# Fitting a minibinder to a glutamine amidotransferase domain

The starting design is a helical minibinder of 83 residues, set against a glutamine amidotransferase type-2 domain-containing protein. Its third helix lies across the site, with the second and fourth helices making contact at the edges. Every structure here, and every verdict on binding, is computed rather than measured.

Target sequence: MCGLFAARSKQELIELSKSNIHRGSRTHSVSTFKNGHVTIHKFTGAFDATNVPDSADFYICHVQAPTGTSAQAHPAIVTIEENGQLHDSHVWHNGILKDHYMKKQSQDWDTAHIAEAICYGKLNELDGTFACFHFINGHLRVFRNEISPLFMSEDGTSFSSTRTILTPEHVEPNKVFNIDLKTFKMSIVNEFKTLENPYFFM

Starting binder: GLKKEFRKLIKELKKKNPEKLEYYREIVNSGKMSADEVILELLKLKVQFDVDFDLKKLRKEMKKHTPEEIKEMIKEVLDEVLS

This is the structural model for those sequences.
Amino acid sequence: MCGLFAARSKQELIELSKSNIHRGSRTHSVSTFKNGHVTIHKFTGAFDATNVPDSADFYICHVQAPTGTSAQAHPAIVTIEENGQLHDSHVWHNGILKDHYMKKQSQDWDTAHIAEAICYGKLNELDGTFACFHFINGHLRVFRNEISPLFMSEDGTSFSSTRTILTPEHVEPNKVFNIDLKTFKMSIVNEFKTLENPYFFM
Amino acid sequence: GLKKEFRKLIKELKKKNPEKLEYYREIVNSGKMSADEVILELLKLKVQFDVDFDLKKLRKEMKKHTPEEIKEMIKEVLDEVLS
């Protein structure tokens, strides 16, 4: 249980916070996007609107419950090497991967594992619950599996873990959407499936 | 019935991680969660803890009740099991 919400304005982000802050108070973060670059502000404790910068093209906020696998504030950042170059893969995550699945992985933090797995085409292998933003190389993406909800505005400019008046629509599950940070047009760039635990398939 | 199924599930969740289940109970009892949130977050705990439990039977029983009735049953069972 965590809260994940995003908007184009500070005012809308604060409005979305009202329906999400009950979901966690261990840490919070506010990530801002400007001119294709991310700036990340991590805090201990409950969401505080004074921590939201006054100006950005887009905002992602995460509020953390004490039920996760790590006390670290989001995003998780994993450095990936590709074609001799280093890239920082960022993930903001609402959900949790199963302990049994995570024991087989090199990352201790499930959110860090997601940040790595995306880059190696392993979304179909993720066993658990997730709704995520992903940022790498100036590309912002959003996705969820069937289990973790994420809601959005009709115009694709606002997002929330909880349904609100500003975010009445579902993000379609099992698809990875690229978000154009200038127009906020969403386009499908990948598909994956939601793994059920073995008890659903037996 | 449905309350019996929740009792079975919540007892298994308690065996796996009583601290996380107690945190969930506290937020449920705060009154800040919608009925849909309460139901979904319980199912996510079942997934997280990898509890062996027949969700098909639970879903069938849940169809006989409103989300608000289900929320109240979950609250009652949480208080019973964690008291």

On the binder's third helix, Glu37, Glu41 and Lys44 gather around target Arg23, while Val47 and Gln48 meet target Thr129 and Ile96, respectively. Binder Tyr23, on the second helix, rests against the target loop from Ala65 to Thr67. On the fourth helix, binder Leu55 reaches target Phe200. Each mutant is made from the best design so far, the incumbent, and compared with it.

## Along the third helix

Is the mutant with binder Glu37 to Ala a stronger binder than the incumbent, or a weaker one? A far weaker one, by prediction. Glu37 forms a hydrogen bond with target His22 and a salt bridge with target Arg23. Alanine's methyl group can do neither, and the mutant has no reliably modelled position on the target.

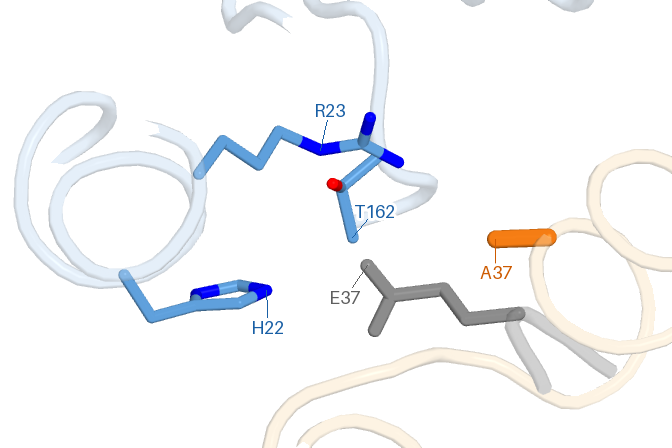
Binder Glu37 to Ala, with the old side chain in gray, the new one in orange, and target His22, Arg23 and Thr162 in blue. Throughout, dashed lines are the polar contacts of just the one model drawn; the text counts only contacts that most of the models share.

Would you estimate that binder Glu37 to Gln improves, impairs or maintains binding? It is predicted to impair it severely. Glutamine keeps glutamate's size and can still form hydrogen bonds, yet the binder's placement again becomes uncertain. Together with alanine, this suggests that the negative charge facing target Arg23 is what matters.

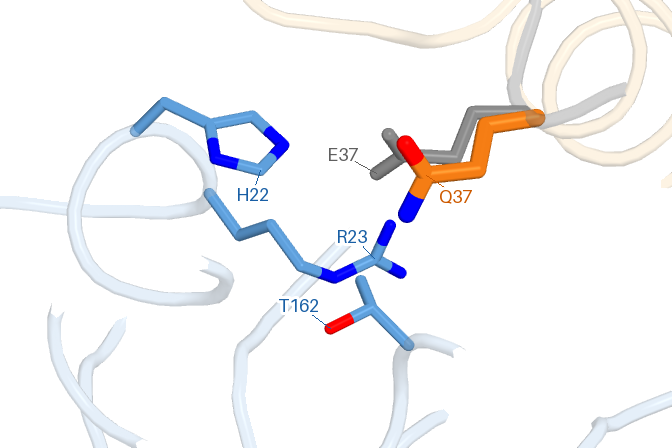
Binder Glu37 to Gln, laid onto the incumbent's pose beside target His22, Arg23 and Thr162.

If we change binder Lys46 to Arg, should we expect an improvement? No, expect a steep decline. Lys46 only grazes target Asn197 and Tyr199, and with arginine no dependable bound arrangement emerges. The charge is unchanged, and such faint contacts do not explain the loss.

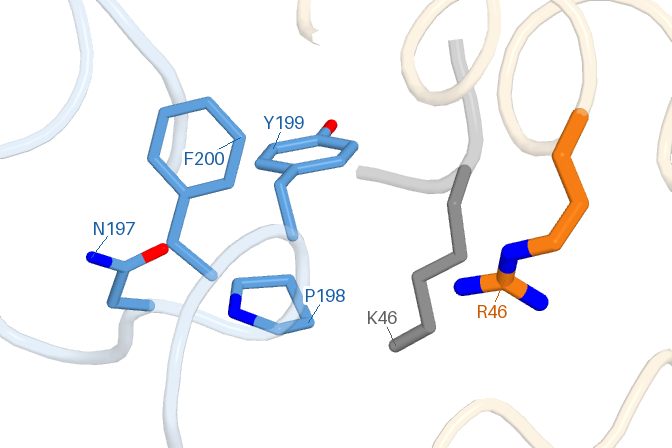
Binder Lys46 to Arg, near target Asn197, Pro198, Tyr199 and Phe200.

Which better describes the mutant with binder Lys44 to Glu, stronger or weaker? It is predicted to be far stronger, and it becomes the incumbent. Lysine holds a positive charge close to target Arg23. Glutamate instead hydrogen-bonds to target Thr129 and Ser148 and nestles against Ile147, so the gain probably combines relief of repulsion with a good match to these polar groups. Elsewhere, binder Tyr23 gains a hydrogen bond to the backbone of target Arg23.

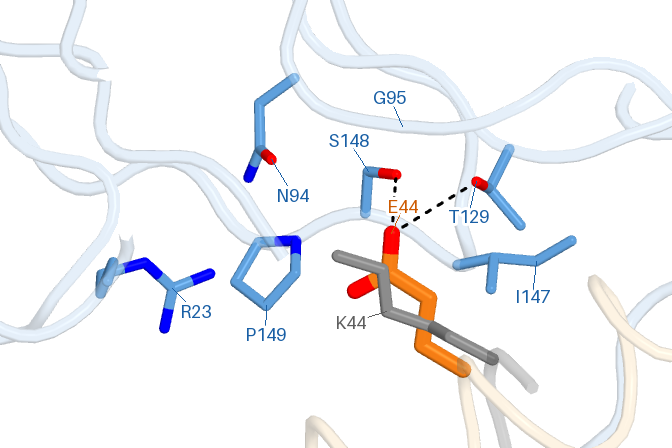
Binder Lys44 to Glu, among target Arg23, Thr129, Ile147 and Ser148.

## The second helix and the target's Thr67 loop

Is binder Lys20 to Glu likely to help binding, hurt it or leave it alone? The prediction is that it hurts badly. Lysine lies against target Thr67 and hydrogen-bonds to its backbone, and glutamate still touches and bonds to that residue. The local contacts therefore explain little. The cost may lie farther off, where binder Tyr24 loses its packing against target Met1, and Glu37 its packing against target His22.

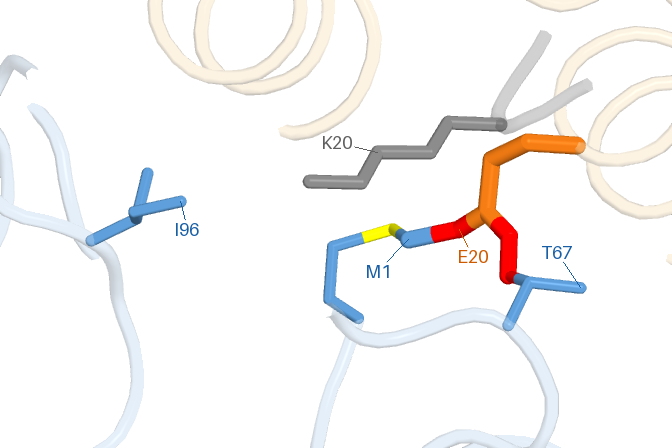
Binder Lys20 to Glu, with target Met1, Thr67 and Ile96.

Should we expect a better design from binder Tyr23 to Val? No, a much worse one is expected. Tyrosine spans target Met1, Ala65, Pro66 and Thr67 and bonds to the backbone of target Arg23. Valine, short and without a hydroxyl, keeps only Pro66 and Thr67, and the binder shifts on the target. The ring's reach seems to help hold it in place.

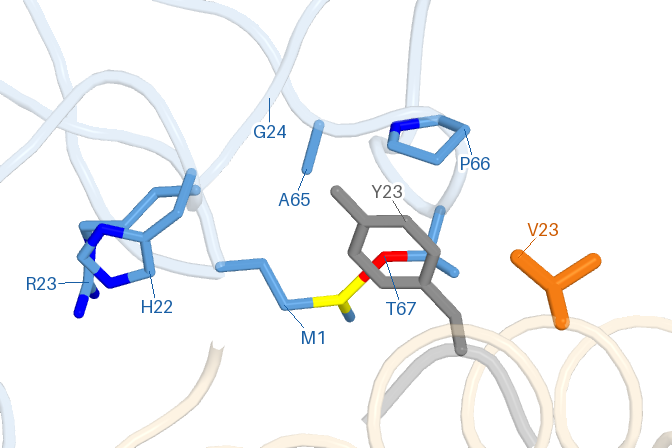
Binder Tyr23 to Val, with target Met1, Arg23, Ala65, Pro66 and Thr67.

## The ends of the third helix

Does binder Asp50 to Ser make a stronger binder or a weaker one? Neither: predicted binding is about the same, and the incumbent stays. Asp50, in the loop after the third helix, forms a salt bridge with target Lys98 but also sits near the negative target Glu196. Serine merely brushes target Lys98 and His100. Losing an attraction and a repulsion together may roughly balance out.

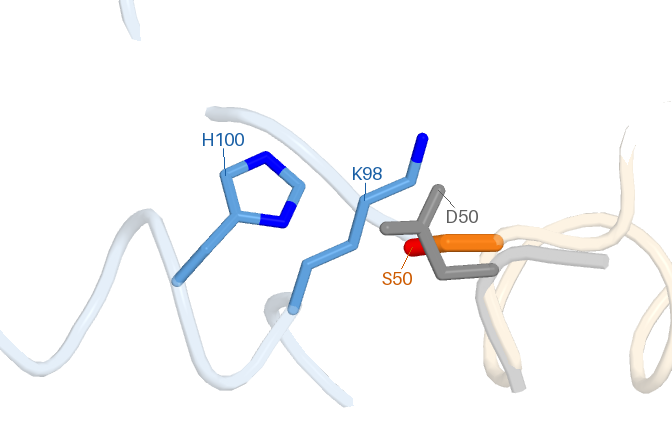
Binder Asp50 to Ser, beside target Lys98 and His100.

What is your estimate for binder Gln48 to His: improved, impaired or unchanged binding? Heavily impaired, as modelled. Glutamine touches target Ile96 and Thr129 and hydrogen-bonds to the latter, whereas histidine retains only Ile96. Nearby, binder Glu44 loses its packing against target Ile147 and Ser148, which suggests that the rigid ring fits poorly and disturbs its neighbors.

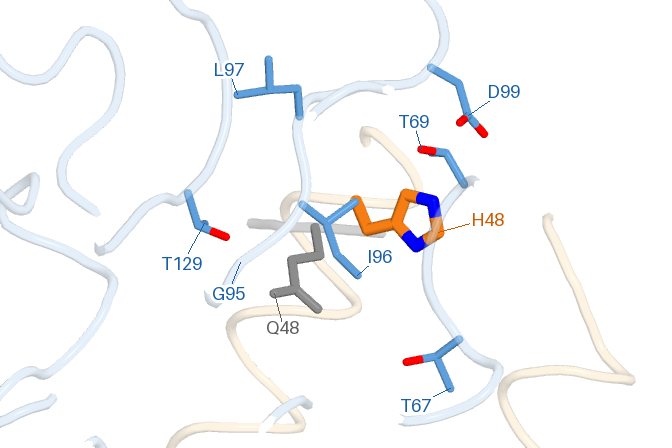
Binder Gln48 to His, with target Gly95, Ile96, Leu97 and Thr129.

If we introduce Met33 to Leu, in the binder loop before the third helix, should binding improve? No, a large drop is expected. Methionine only skims target Met1 and His22, and leucine actually settles against Met1. However, binder Tyr23 loses its bond to the target backbone, Tyr24 loses target Met1, and Glu37 loses target Thr162. The branched side chain may gain its contact at their expense.

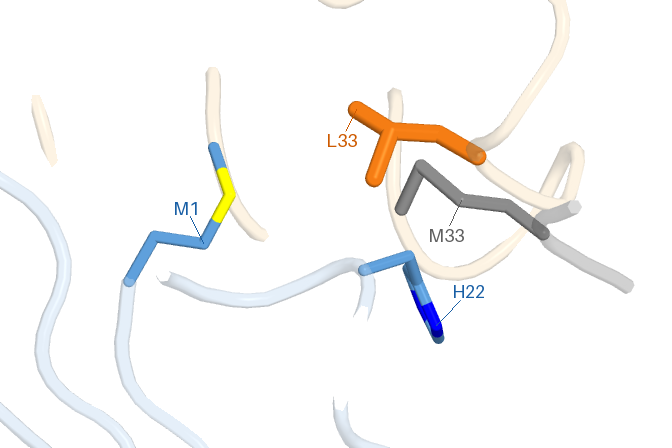
Binder Met33 to Leu, next to target Met1 and His22.

Is the mutant with binder Gln48 to Gly stronger or weaker than the incumbent? It is computed to be stronger, so Gly48 joins Glu44 in the incumbent. Glycine gives up the hydrogen bond to target Thr129 and makes only glancing contacts. Meanwhile binder Tyr23 gains a hydrogen bond to the backbone of target Gly24, and Glu41 gains one to that of target Met1. Given the histidine result, space here may be tight, and removing the side chain may let the binder seat better.

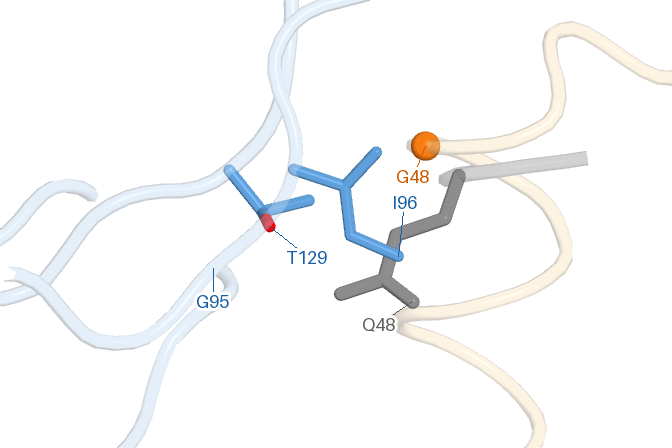
Binder Gln48 to Gly, facing target Gly95, Ile96 and Thr129.

## Around the target's Glu196 and Arg23

On this incumbent, would binder Lys46 to Arg raise, lower or preserve binding? It is predicted to lower it. Lys46 now forms a salt bridge with target Glu196, and arginine does too. Farther away, binder Tyr23 gains target Thr67 but loses its packing against target Met1 and Arg23 and its bond to the His22 backbone. That rearrangement may be the cost, though the local contacts do not show why it happens.

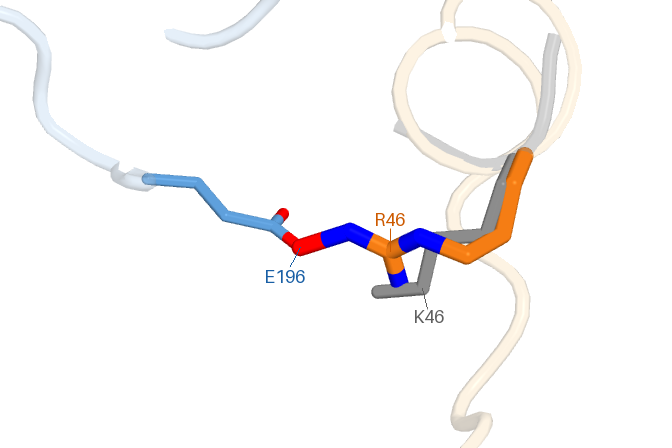
Binder Lys46 to Arg, opposite target Glu196.

Can we expect a gain from binder Glu41 to Ala? No, expect a sharp fall. Alanine still touches target Met1, but it gives up both the hydrogen bond to that residue's backbone and the salt bridge with target Arg23. This arginine appears to favor having Glu37 and Glu41 together as partners.

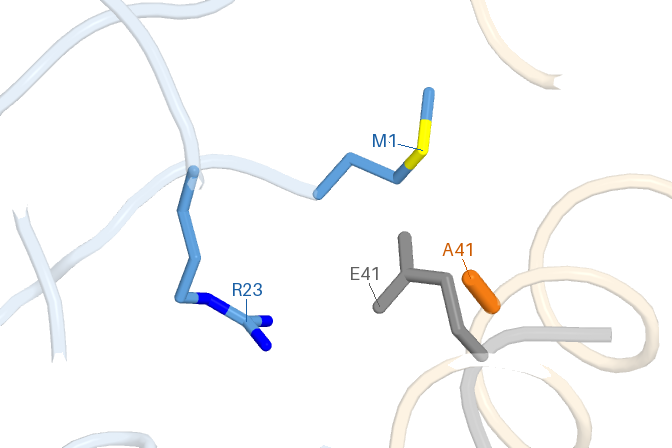
Binder Glu41 to Ala, with target Met1 and Arg23.

Which describes binder Tyr23 to Arg, a tighter binder or a looser one? Much looser, in the prediction. In the incumbent, tyrosine lies against target Met1, Arg23, Ala65 and Pro66 and bonds to the backbones of His22 and Gly24. The new arginine contacts only target Pro66 and Thr67, just as valine does. Length alone apparently cannot replace a flat ring tipped with a hydroxyl.

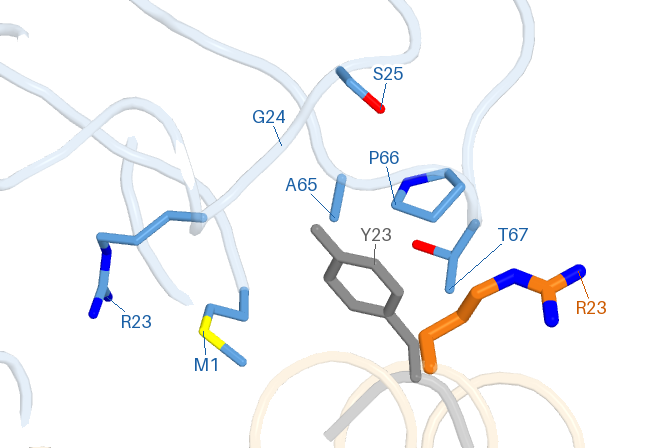
Binder Tyr23 to Arg, among target Met1, Arg23, Gly24, Pro66 and Thr67.

## The flanks of the third helix

Would you estimate that binder Leu43 to Gln improves, impairs or maintains binding? It is predicted to improve it, and the mutation passes into the incumbent. Leucine has no consistent contact with the target. Glutamine lies against target Phe200 and Phe201 and hydrogen-bonds to the Phe201 backbone. Binder Ile39 and Leu55 also pick up contacts with these rings, and binder Arg59 bonds to the backbone of target Tyr199. The amide plausibly pins the target's aromatic tail where other side chains can gather around it.

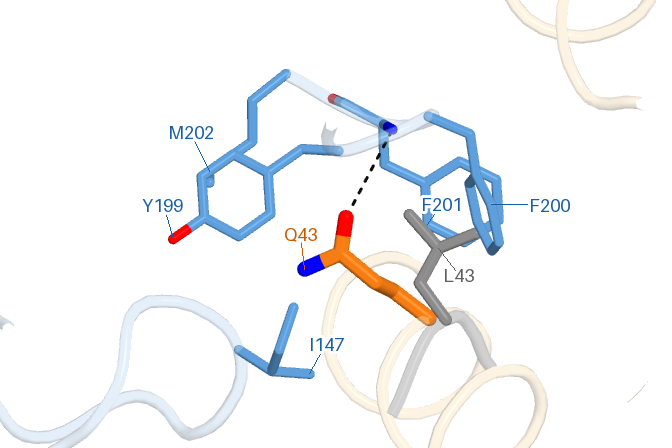
Binder Leu43 to Gln, with target Ile147 and Tyr199 through Met202.

If we change binder Leu45 to Ile, should the design improve? No, a decline is expected. Leucine lightly touches target Met1 and Ile96, and isoleucine keeps no lasting contact. So small a difference hardly explains the result, although isoleucine's branch near the backbone generally suits a helix less well.

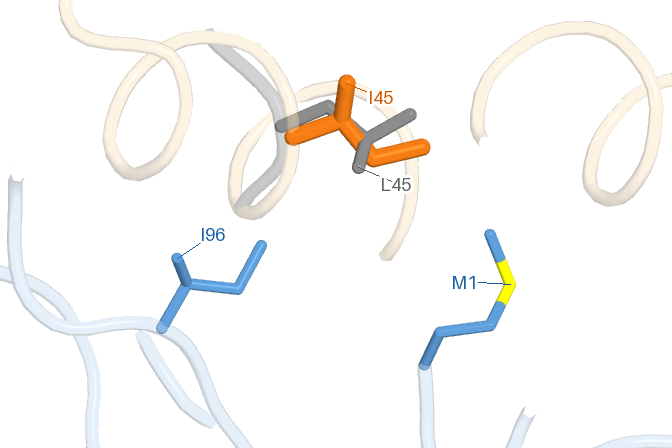
Binder Leu45 to Ile, near target Met1 and Ile96.

## The whole interface

The best design overall carries Lys44 to Glu, Gln48 to Gly and Leu43 to Gln. It is predicted to bind far better than the starting design, and its interface is modelled with confidence.

Final binder: GLKKEFRKLIKELKKKNPEKLEYYREIVNSGKMSADEVILELQELKVGFDVDFDLKKLRKEMKKHTPEEIKEMIKEVLDEVLS

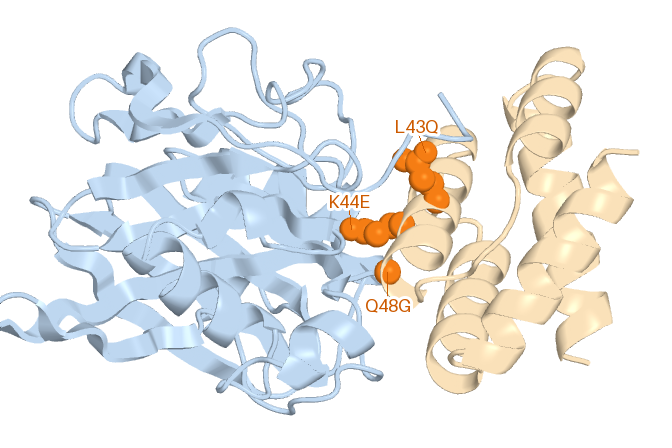
The final complex, with the target in pale blue, the binder in pale orange and the side chains that differ from the start as orange spheres.

The predictions favor an acidic face on the binder's third helix: Glu37 and Glu41 to pair with target Arg23, and Glu44 to hydrogen-bond with target Thr129 and Ser148. They favor tyrosine at binder position 23, where it combines broad packing with bonds to the target backbone. Among the residues tried, glycine does best at binder position 48. At 43, glutamine engages the target's aromatic tail, with binder Ile39, Leu42, Leu55, Leu58 and Met62 supplying hydrophobic company.

The predictions argue against neutralizing binder Glu37 or Glu41, keeping a positive charge at 44, putting histidine at 48, or trading Tyr23 for valine or arginine. They also favor keeping lysine at 20 and 46, methionine at 33 and leucine at 45, while position 50 accepts aspartate or serine. Even a conservative swap at a lightly contacting position can cost predicted binding, so each is best judged by its effect on the whole interface.